# Antibody substitutions against a colicin D immunity domain protein

The target is the colicin D immunity protein domain-containing protein from Komagataeibacter xylinus.

Target sequence: MTDFPRGRNIPKQMIALCHDRLNAKVSPGTFADHYISLWKSARDNGDFSLNHQDRTILRAFDEIFTASDSYEPIKKDRDEYTIGETELDAVINRALTVIKKSGSGWQ

Starting antibody Fv, numbered sequentially along each chain: VH: DVKLQESGGGSVKLGGSLKLSCVVSGFSLSDYIMSWVRQTPEKRLELVAVIGLEGSETYYPDNVKGRFTISRDNAENTLYLQMSSLKSEDTALYYCARIKRPGQRINYWGQGTSVTVSS VL: DIQLTQSPASLAVSLGQRATISCRASQSLSWFGRNLLHWYQHKPGQPPKLLIKYASSLASGVPARFSGSGSGTDFTLNIHPVEEEDTATYYCQHGYDYLLTFGGGTKLEIK

Structure prediction before any mutation:
């Protein structure tokens, strides 16, 4: 739980951040940094373990984490372990589609 | 060429304060998570602090939490470490370090600045 | 929290021979098919230098006589053949969480 009550778990905040990224309200680097932080917090808070039926959804969140962790903002520093903005946004969009189709409560 | 240059080290009494600086060149500080890592006299490497891109997200191990503050000035390409309530255990060579993802490895280190805490 | 235990603490090796340095993690470091363990060389008077990333991938500009292996909890750095310039302290490191964790270091000396 954050410093103020939200009535919802951290995964909803992660989805909102994804939409902000796709609407260009946050830079790719800032998105990656914040998403990784929220993902670790949700894991440590047990939010992912409370959704037993949603392995597909959990993998979608994991894919965004992996993409965020692999995001390299400097093009000349990229290698076979890293990705750029275009691939990051593509992963986010595909993962959100999976989450939406699964009928979770996390819109 | 990537360069990280620390400064501000020196000798200080128990309970004293120091502020370390790290000026970077060859990259924009705003693109990277940054850290301070120290090497103790026993040759152990220890994380001191980590700071996110915008400076609002920070991490400290328990042994420095509440005494040390990491900060960044992206416009001046400068990373800082404010140290307070210094203890003998804080005697070390302090490195500025650029974090590289994935896996949060350090791909560039500074030369280090020496801090000696004496009674 | 993940603990990294290096062995030996110090090692003396004859020129041209093999140095073997071990790093053991208290938990598996495997993540999506990658082992999130890295190796550094630290020579006195110089900054530390990344040698190996992801347990086995050489960092840019590192000679092929350095190699890394292992998976899960058990990792090895090998130097073969050892050269005089390899005198240094070697560290393993894991950074899966926000807190970077280092092994205790292994001092390599050339006999």
């Amino acid at each position: 739980m954050t410093d103020f009550p939200r009535g919802r778990n951290i995964p909803k905040q992660m989805i909102a951040l994804c939409h902000d990224r796709l609407n260009a309200k946050v830079s790719p680097g800032t998105f990656a940094d914040h998403y990784i932080s929220l993902w670790k917090s949700a894991r440590d808070n047990g939010d992912f373990s409370l959704n037993h039926q949603d392995r597909t959804i959990l993998r979608a969140f994991d894919e965004i984490f992996t993409a965020s962790d692999s995001y390299e903002p400097i093009k000349k520093d990229r290698d076979e372990y890293t990705i750029g903005e275009t691939e990051l946004d593509a992963v986010i969009n595909r993962a959100l589609t999976v989450i939406k189709k699964s009928g979770s409560g996390w819109q | 060429d990537v360069k990280l240059q620390e400064s501000g080290g020196g000798s200080v009494k128990l309970g004293g304060s120091l502020k370390l600086s790290c000026v970077v060149s060859g990259f924009s500080l705003s693109d990277y998570i940054m850290s301070w890592v120290r090497q103790t006299p026993e040759k152990r490497l220890e994380l001191v602090a980590v700071i996110g891109l915008e400076g609002s997200e920070t991490y400290y191990p328990d042994n420095v939490k509440g005494r040390f503050t990491i900060s960044r000035d992206n416009a001046e390409n400068t990373l800082y470490l404010q140290m307070s309530s210094l203890k003998s255990e804080d005697t070390a060579l302090y490195y500025c370090a650029r974090i590289k993802r994935p896996g949060q490895r350090i791909n560039y280190w500074g030369q280090g600045t020496s801090v000696t805490v004496s009674s | 929290d993940i603990q990294l235990t290096q062995s030996p603490a110090s090692l003396a090796v004859s020129l041209g021979q093999r140095a073997t340095i071990s790093c053991r993690a208290s938990q598996s470091l495997s993540w999506f098919g990658r082992n999130l363990l890295h190796w550094y060389q630290h020579k006195p008077g110089q900054p530390p230098k990344l040698l190996i990333k992801y347990a086995s991938s050489l960092a840019s500009g590192v000679p092929a006589r350095f190699s890394g292996s292992g998976s899960g909890t058990d990792f090895t750095l090998n130097i073969h053949p050892v050269e005089e310039e390899d005198t240094a302290t070697y560290y393993c490191q894991h950074g899966y969480d926000y807190l970077l964790t280092f092994g205790g270091g292994t001092k390599l000396e050339i006999k």

All structures and effects on binding described here are computed predictions, not measurements.

## Round 1: heavy G52R/L53F

Heavy G52R/L53F, in CDR-H2, is disfavored by the calculation, so the starting design remains the reference. The pair adds positive charge and aromatic bulk to adjacent loop positions. Neither antibody can be placed reliably on the target, and contacts therefore cannot explain the result.

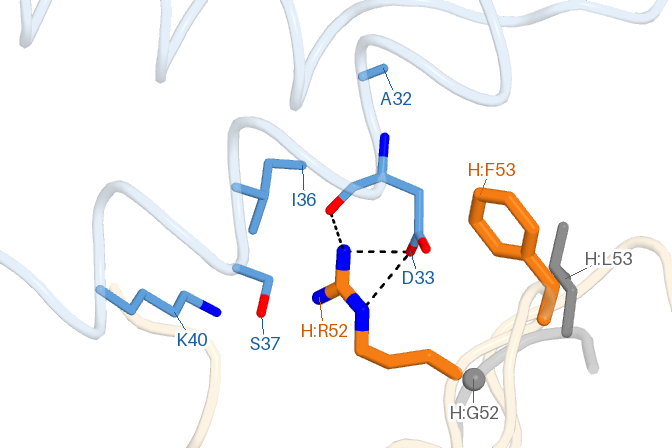
Heavy G52R/L53F near target Asp33, Ile36 and Ser37, with the old binder laid onto the new pose, old side chains in gray, new ones in orange and target residues in blue. Here and below, any dashes link polar atoms that lie close in one sampled model; the discussion ignores those that don't recur across predictions.

## Round 2: heavy D31T/P102Q

Heavy D31T/P102Q leaves the prediction about the same and is not retained. CDR-H1 gives up a negative charge, while CDR-H3 trades a rigid proline for a flexible amide side chain. The binding mode is uncertain both before and after.

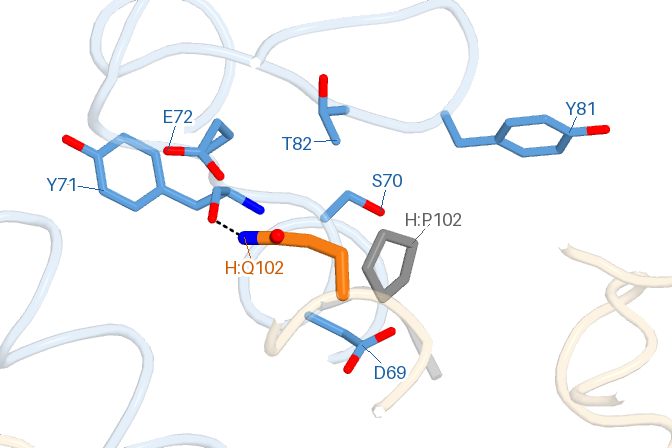
Heavy P102Q with target Asp69, Ser70, Glu72 and Tyr81.

## Round 3: heavy P102L/light S57N

The calculation is largely indifferent to heavy P102L/light S57N, and the reference stands. A hydrophobic leucine in CDR-H3 and a larger polar group in CDR-L2 still yield no dependable placement. Without a defined interface, a neutral result says little about what either position tolerates.

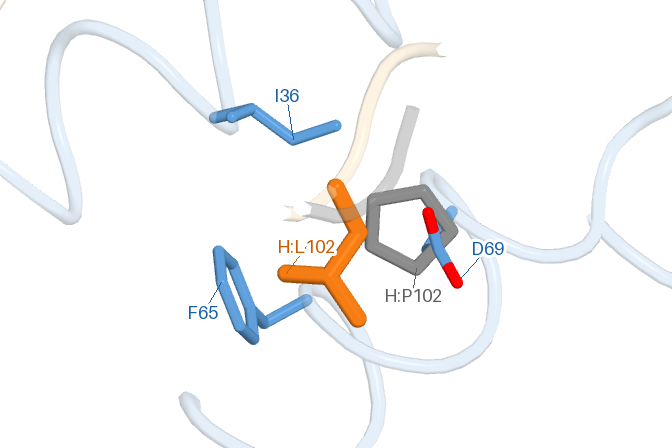
Heavy P102L near target Ile36, Phe65 and Asp69, with the old binder laid onto the new pose.

## Round 4: light W31F/Y54F

Light W31F/Y54F is strongly favored by the calculation and becomes the reference. A defined complex now emerges. Light Phe31, in CDR-L1, rests against Phe65 on a target helix, and light Phe54, in CDR-L2, meets Tyr81 in a target loop.

Both substitutions preserve aromatic character while removing a polar group and some bulk. Plain phenyl rings may fit these aromatic partners more easily, although the contribution of each substitution cannot be separated.

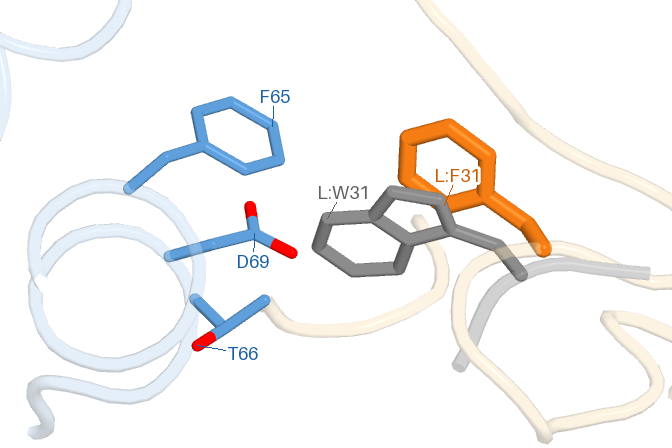
Light W31F with target Phe65, Thr66 and Asp69.

## Round 5: heavy P102M/light F54I

Heavy P102M/light F54I is strongly disfavored and is discarded. In CDR-H3, heavy Pro102 lies against target Asp69, Ser70 and Tyr81. Methionine gains a hydrogen bond between its backbone and that of Asp69 but leaves Tyr81, which light Ile54 still touches. Elsewhere, heavy Glu57 loses its hydrogen bond to target Ser37, and light Phe32 parts from target Thr66.

The proline and phenyl rings may enclose target Tyr81 better than open aliphatic chains do. Either substitution could be responsible.

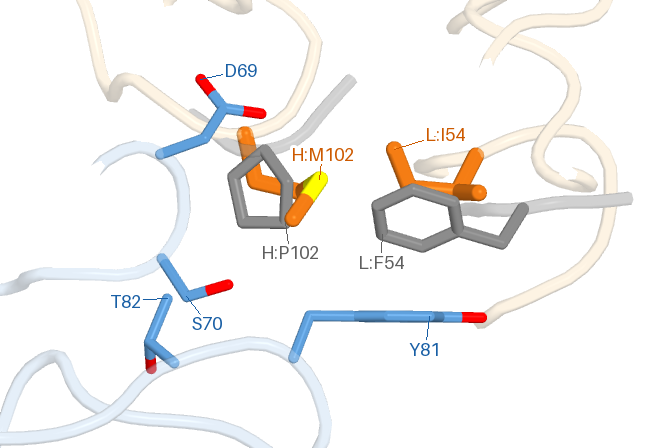
Heavy P102M/light F54I with target Asp69, Ser70, Tyr81 and Thr82.

## Round 6: light F32I/S57D

The calculation strongly disfavors light F32I/S57D, leaving the reference unchanged. Light Phe32, in CDR-L1, covers target Trp39, Asp62, Phe65 and Thr66, while light Ser57 touches and hydrogen-bonds to target Tyr81. The variant has no reliable binding mode.

A short, branched isoleucine may fail to span the helical patch, and aspartate may be repelled by target Asp79 and Glu80, next to Tyr81. Both explanations are tentative.

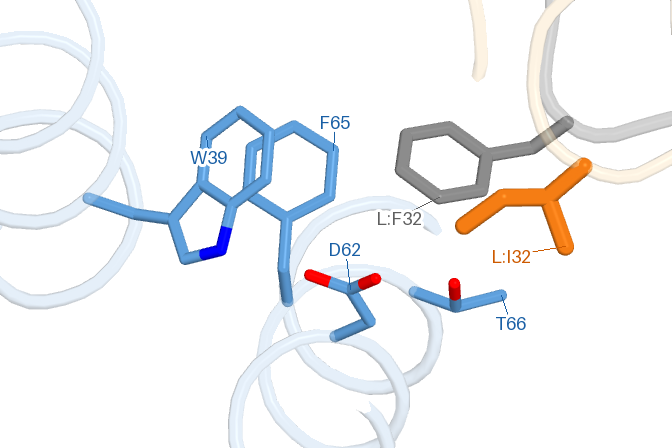
Light F32I with target Trp39, Asp62, Phe65 and Thr66.

## Round 7: heavy Y32F/L53Y

Heavy Y32F/L53Y is disfavored by a wide margin and is set aside. Heavy Tyr32, in CDR-H1, hydrogen-bonds to target Glu72 and lies along Glu72, Pro73 and Ile74. Phenylalanine, lacking the hydroxyl, keeps only the Ile74 contact. Heavy Tyr53 preserves leucine's contact with target Asp33 and adds a backbone hydrogen bond to it.

The antibody also shifts. Despite new contacts, including a hydrogen bond from heavy Glu54 to target Thr30, it loses the salt bridges from heavy Arg98 to target Asp77 and from heavy Arg105 to target Asp79. These losses plausibly outweigh the gains.

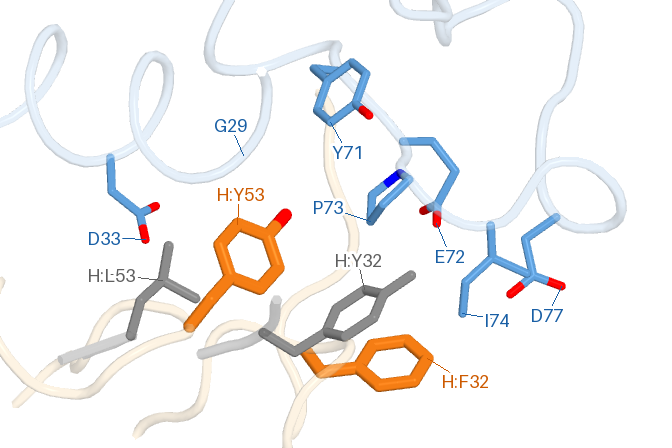
Heavy Y32F/L53Y with target Asp33, Glu72, Pro73, Ile74 and Asp77.

## Round 8: heavy G52R

Heavy G52R is favored by the calculation and joins light W31F/Y54F in the reference. Glycine makes no lasting contact, whereas arginine reaches target Asp33, forming a salt bridge with its carboxylate and a hydrogen bond to its backbone. Light Phe31 also gains contact with target Trp39. These gains apparently offset the loss of a hydrogen bond from light Tyr96 to target Arg43 and a salt bridge from light Asp97 to target Lys40.

This lone substitution earns the credit. Its different fate in round 1 may reflect the accompanying heavy L53F or the original light chain.

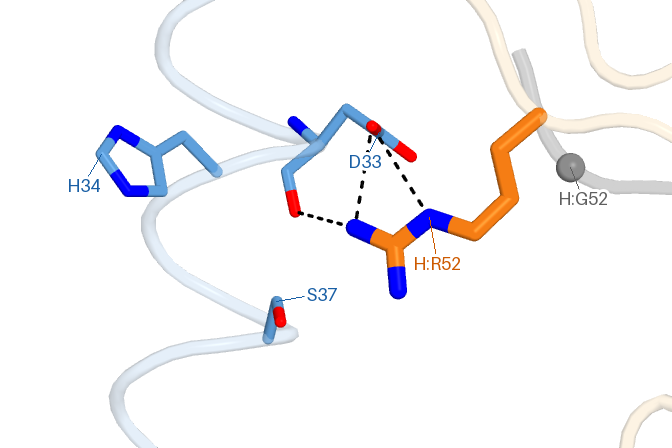
Heavy G52R with target Asp33, His34 and Ser37.

## Round 9: heavy R52L/light R34I

Heavy R52L/light R34I is strongly disfavored, and both arginines stay. Leucine cannot reproduce the side-chain bonds of heavy Arg52 to target Asp33, and isoleucine shortens the CDR-L1 residue that leans on target Tyr81. The complex is no longer predicted reliably. Removing positive charge opposite an acidic surface is a plausible cause.

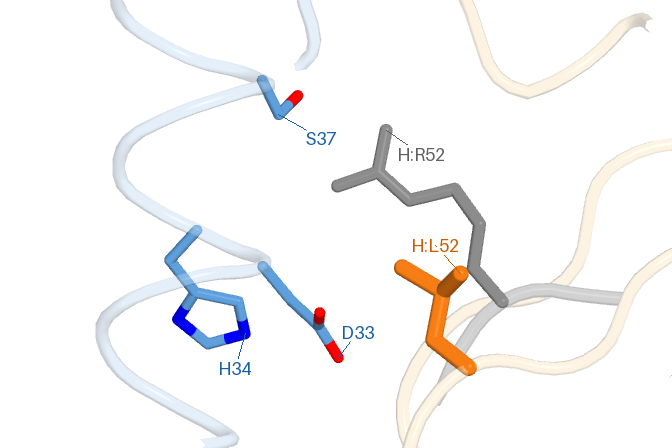
Heavy R52L with target Asp33, His34 and Ser37.

## Round 10: heavy R52Y/light R34M

The calculation strongly disfavors heavy R52Y/light R34M, so the reference holds. Tyrosine can donate a hydrogen bond and methionine offers a long, flexible chain, yet the placement again becomes uncertain. This suggests that charge matters near target Asp33, Tyr81 or both, though neither round separates the two arginines.

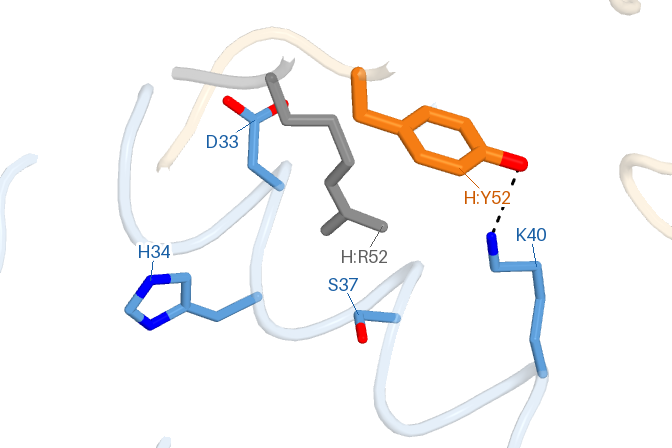
Heavy R52Y with target Asp33, His34, Ser37 and Lys40.

## Round 11: heavy E57D

Heavy E57D, in CDR-H2, is strongly disfavored and is not carried forward. Glutamate only grazes target Ser37, and aspartate only brushes His34. The antibody nevertheless moves: heavy Tyr32 leaves target Glu72 and Pro73 and hydrogen-bonds to Asp77 instead.

The local contacts do not explain so large a penalty, which may come from this rearrangement. Removing a single methylene can matter even when charge is conserved.

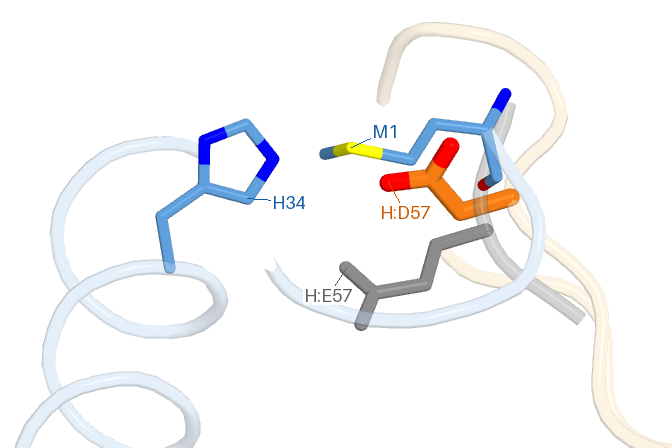
Heavy E57D near target Met1 and His34, with the old binder laid onto the new pose.

## Round 12: heavy R101F/Y108S

Heavy R101F/Y108S, in CDR-H3, is sharply disfavored and is dropped. In the reference, heavy Arg101 forms a salt bridge with target Asp33 and rests on Ile36, while heavy Tyr108 hydrogen-bonds to target Asp77. The variant cannot be positioned with confidence. Phenylalanine lacks the charge and serine probably lacks the reach, but their separate costs are unknown.

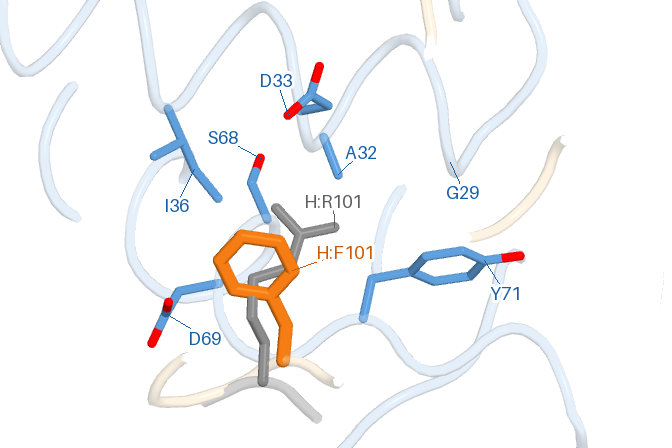
Heavy R101F with target Asp33, Ile36 and Asp69.

## Round 13: heavy Y32L/light F32K

The calculation favors heavy Y32L/light F32K, and both substitutions enter the reference. Like phenylalanine, light Lys32 lies against target Trp39 and Phe65, but it also forms a salt bridge with Asp62. A hydrocarbon stem with a charged tip seems well suited to an aromatic patch bordered by an acid.

Heavy Leu32 keeps contact with target Ile74 while giving up Pro73 and the hydrogen bond to Glu72. Heavy Phe27 now meets target Pro73 and Ile74, and heavy Arg52 gains a hydrogen bond to target Ser37, although light Phe31 leaves target Trp39. The improvement cannot be assigned to either substitution alone.

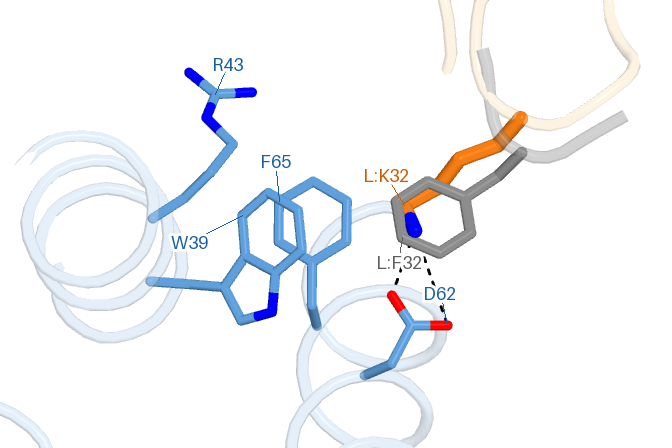
Light F32K with target Trp39, Arg43, Asp62 and Phe65.

## Round 14: heavy Y108I

Heavy Y108I is roughly neutral in the calculation, and the reference keeps tyrosine. Isoleucine loses the hydrogen bond to target Asp77 and only skims Ile74 and Asp77, while heavy Val2 gains contact with target Ile74. The hydrogen bond thus appears dispensable or readily compensated. This hints that heavy R101F is the costlier change in round 12, although serine and isoleucine need not behave alike.

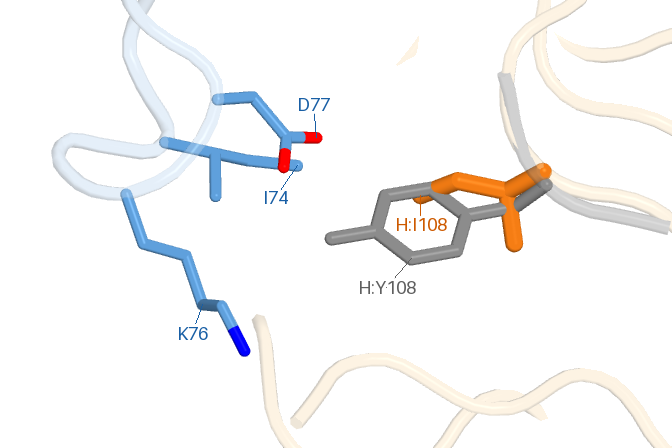
Heavy Y108I with target Ile74, Lys76 and Asp77.

## Round 15: heavy R105P/light K32F

Heavy R105P/light K32F is strongly disfavored by the calculation and is not adopted. Proline in CDR-H3 removes the salt bridge to target Asp79 and makes no persistent contact. Light Phe32 still meets target Trp39 and Phe65 but cannot form an ion pair with Asp62. Heavy Lys100 also loses its hydrogen bond to the backbone of target Asp77.

Lost charge pairing probably contributes, and proline may additionally distort the loop. New packing against target Ile74 and Thr30 evidently does not compensate.

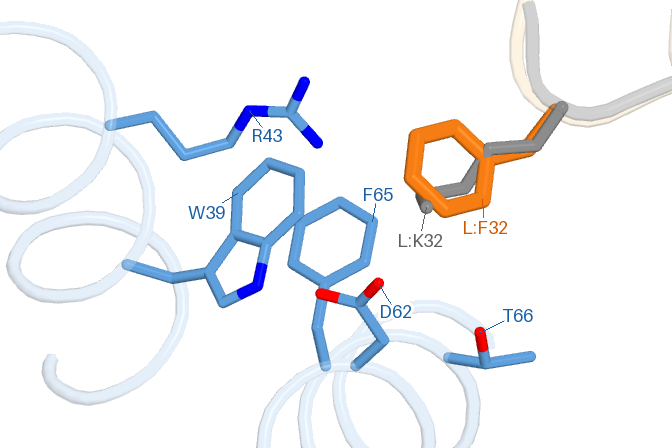
Light K32F with target Trp39, Asp62, Phe65 and Thr66.

## The final design and what the predictions favor

The best design is the reference from round 13, carrying heavy Y32L/G52R and light W31F/F32K/Y54F. The calculation strongly favors it over the start and models its interface with confidence.

Final sequence: VH: DVKLQESGGGSVKLGGSLKLSCVVSGFSLSDLIMSWVRQTPEKRLELVAVIRLEGSETYYPDNVKGRFTISRDNAENTLYLQMSSLKSEDTALYYCARIKRPGQRINYWGQGTSVTVSS VL: DIQLTQSPASLAVSLGQRATISCRASQSLSFKGRNLLHWYQHKPGQPPKLLIKFASSLASGVPARFSGSGSGTDFTLNIHPVEEEDTATYYCQHGYDYLLTFGGGTKLEIK

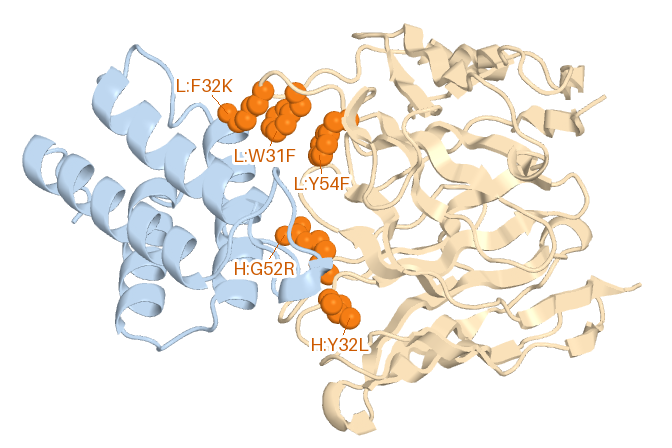
The whole final complex, with the target in pale blue, the binder in pale orange and side chains that differ from the start as orange spheres.

The predictions favor long, positively charged side chains opposite this target's acidic surface. Heavy Arg52 and Arg101 pair with target Asp33, with Arg52 supported by an isolated substitution. Heavy Arg98, Lys100 and Arg105, together with light Lys53, engage the target loop bearing Glu72, Asp77, Asp79 and Glu80. Light Lys32 reaches target Asp62 while lying against Trp39 and Phe65.

Between the charges, the favored design uses moderately sized nonpolar groups. Light Phe31 meets target Phe65, and heavy Phe27 and Leu32 cover target Ile74. Light Phe54 and heavy Pro102 flank target Tyr81, assisted by light Arg34 and a hydrogen bond from light Ser57. Heavy position 108 accepts either tyrosine or isoleucine.

The predictions argue against neutralizing the interface arginines or shortening heavy Glu57. On the less direct evidence of paired substitutions, they also discourage aromatic residues at heavy 53, methionine at heavy 102, isoleucine at light 32 or 54, and aspartate at light 57.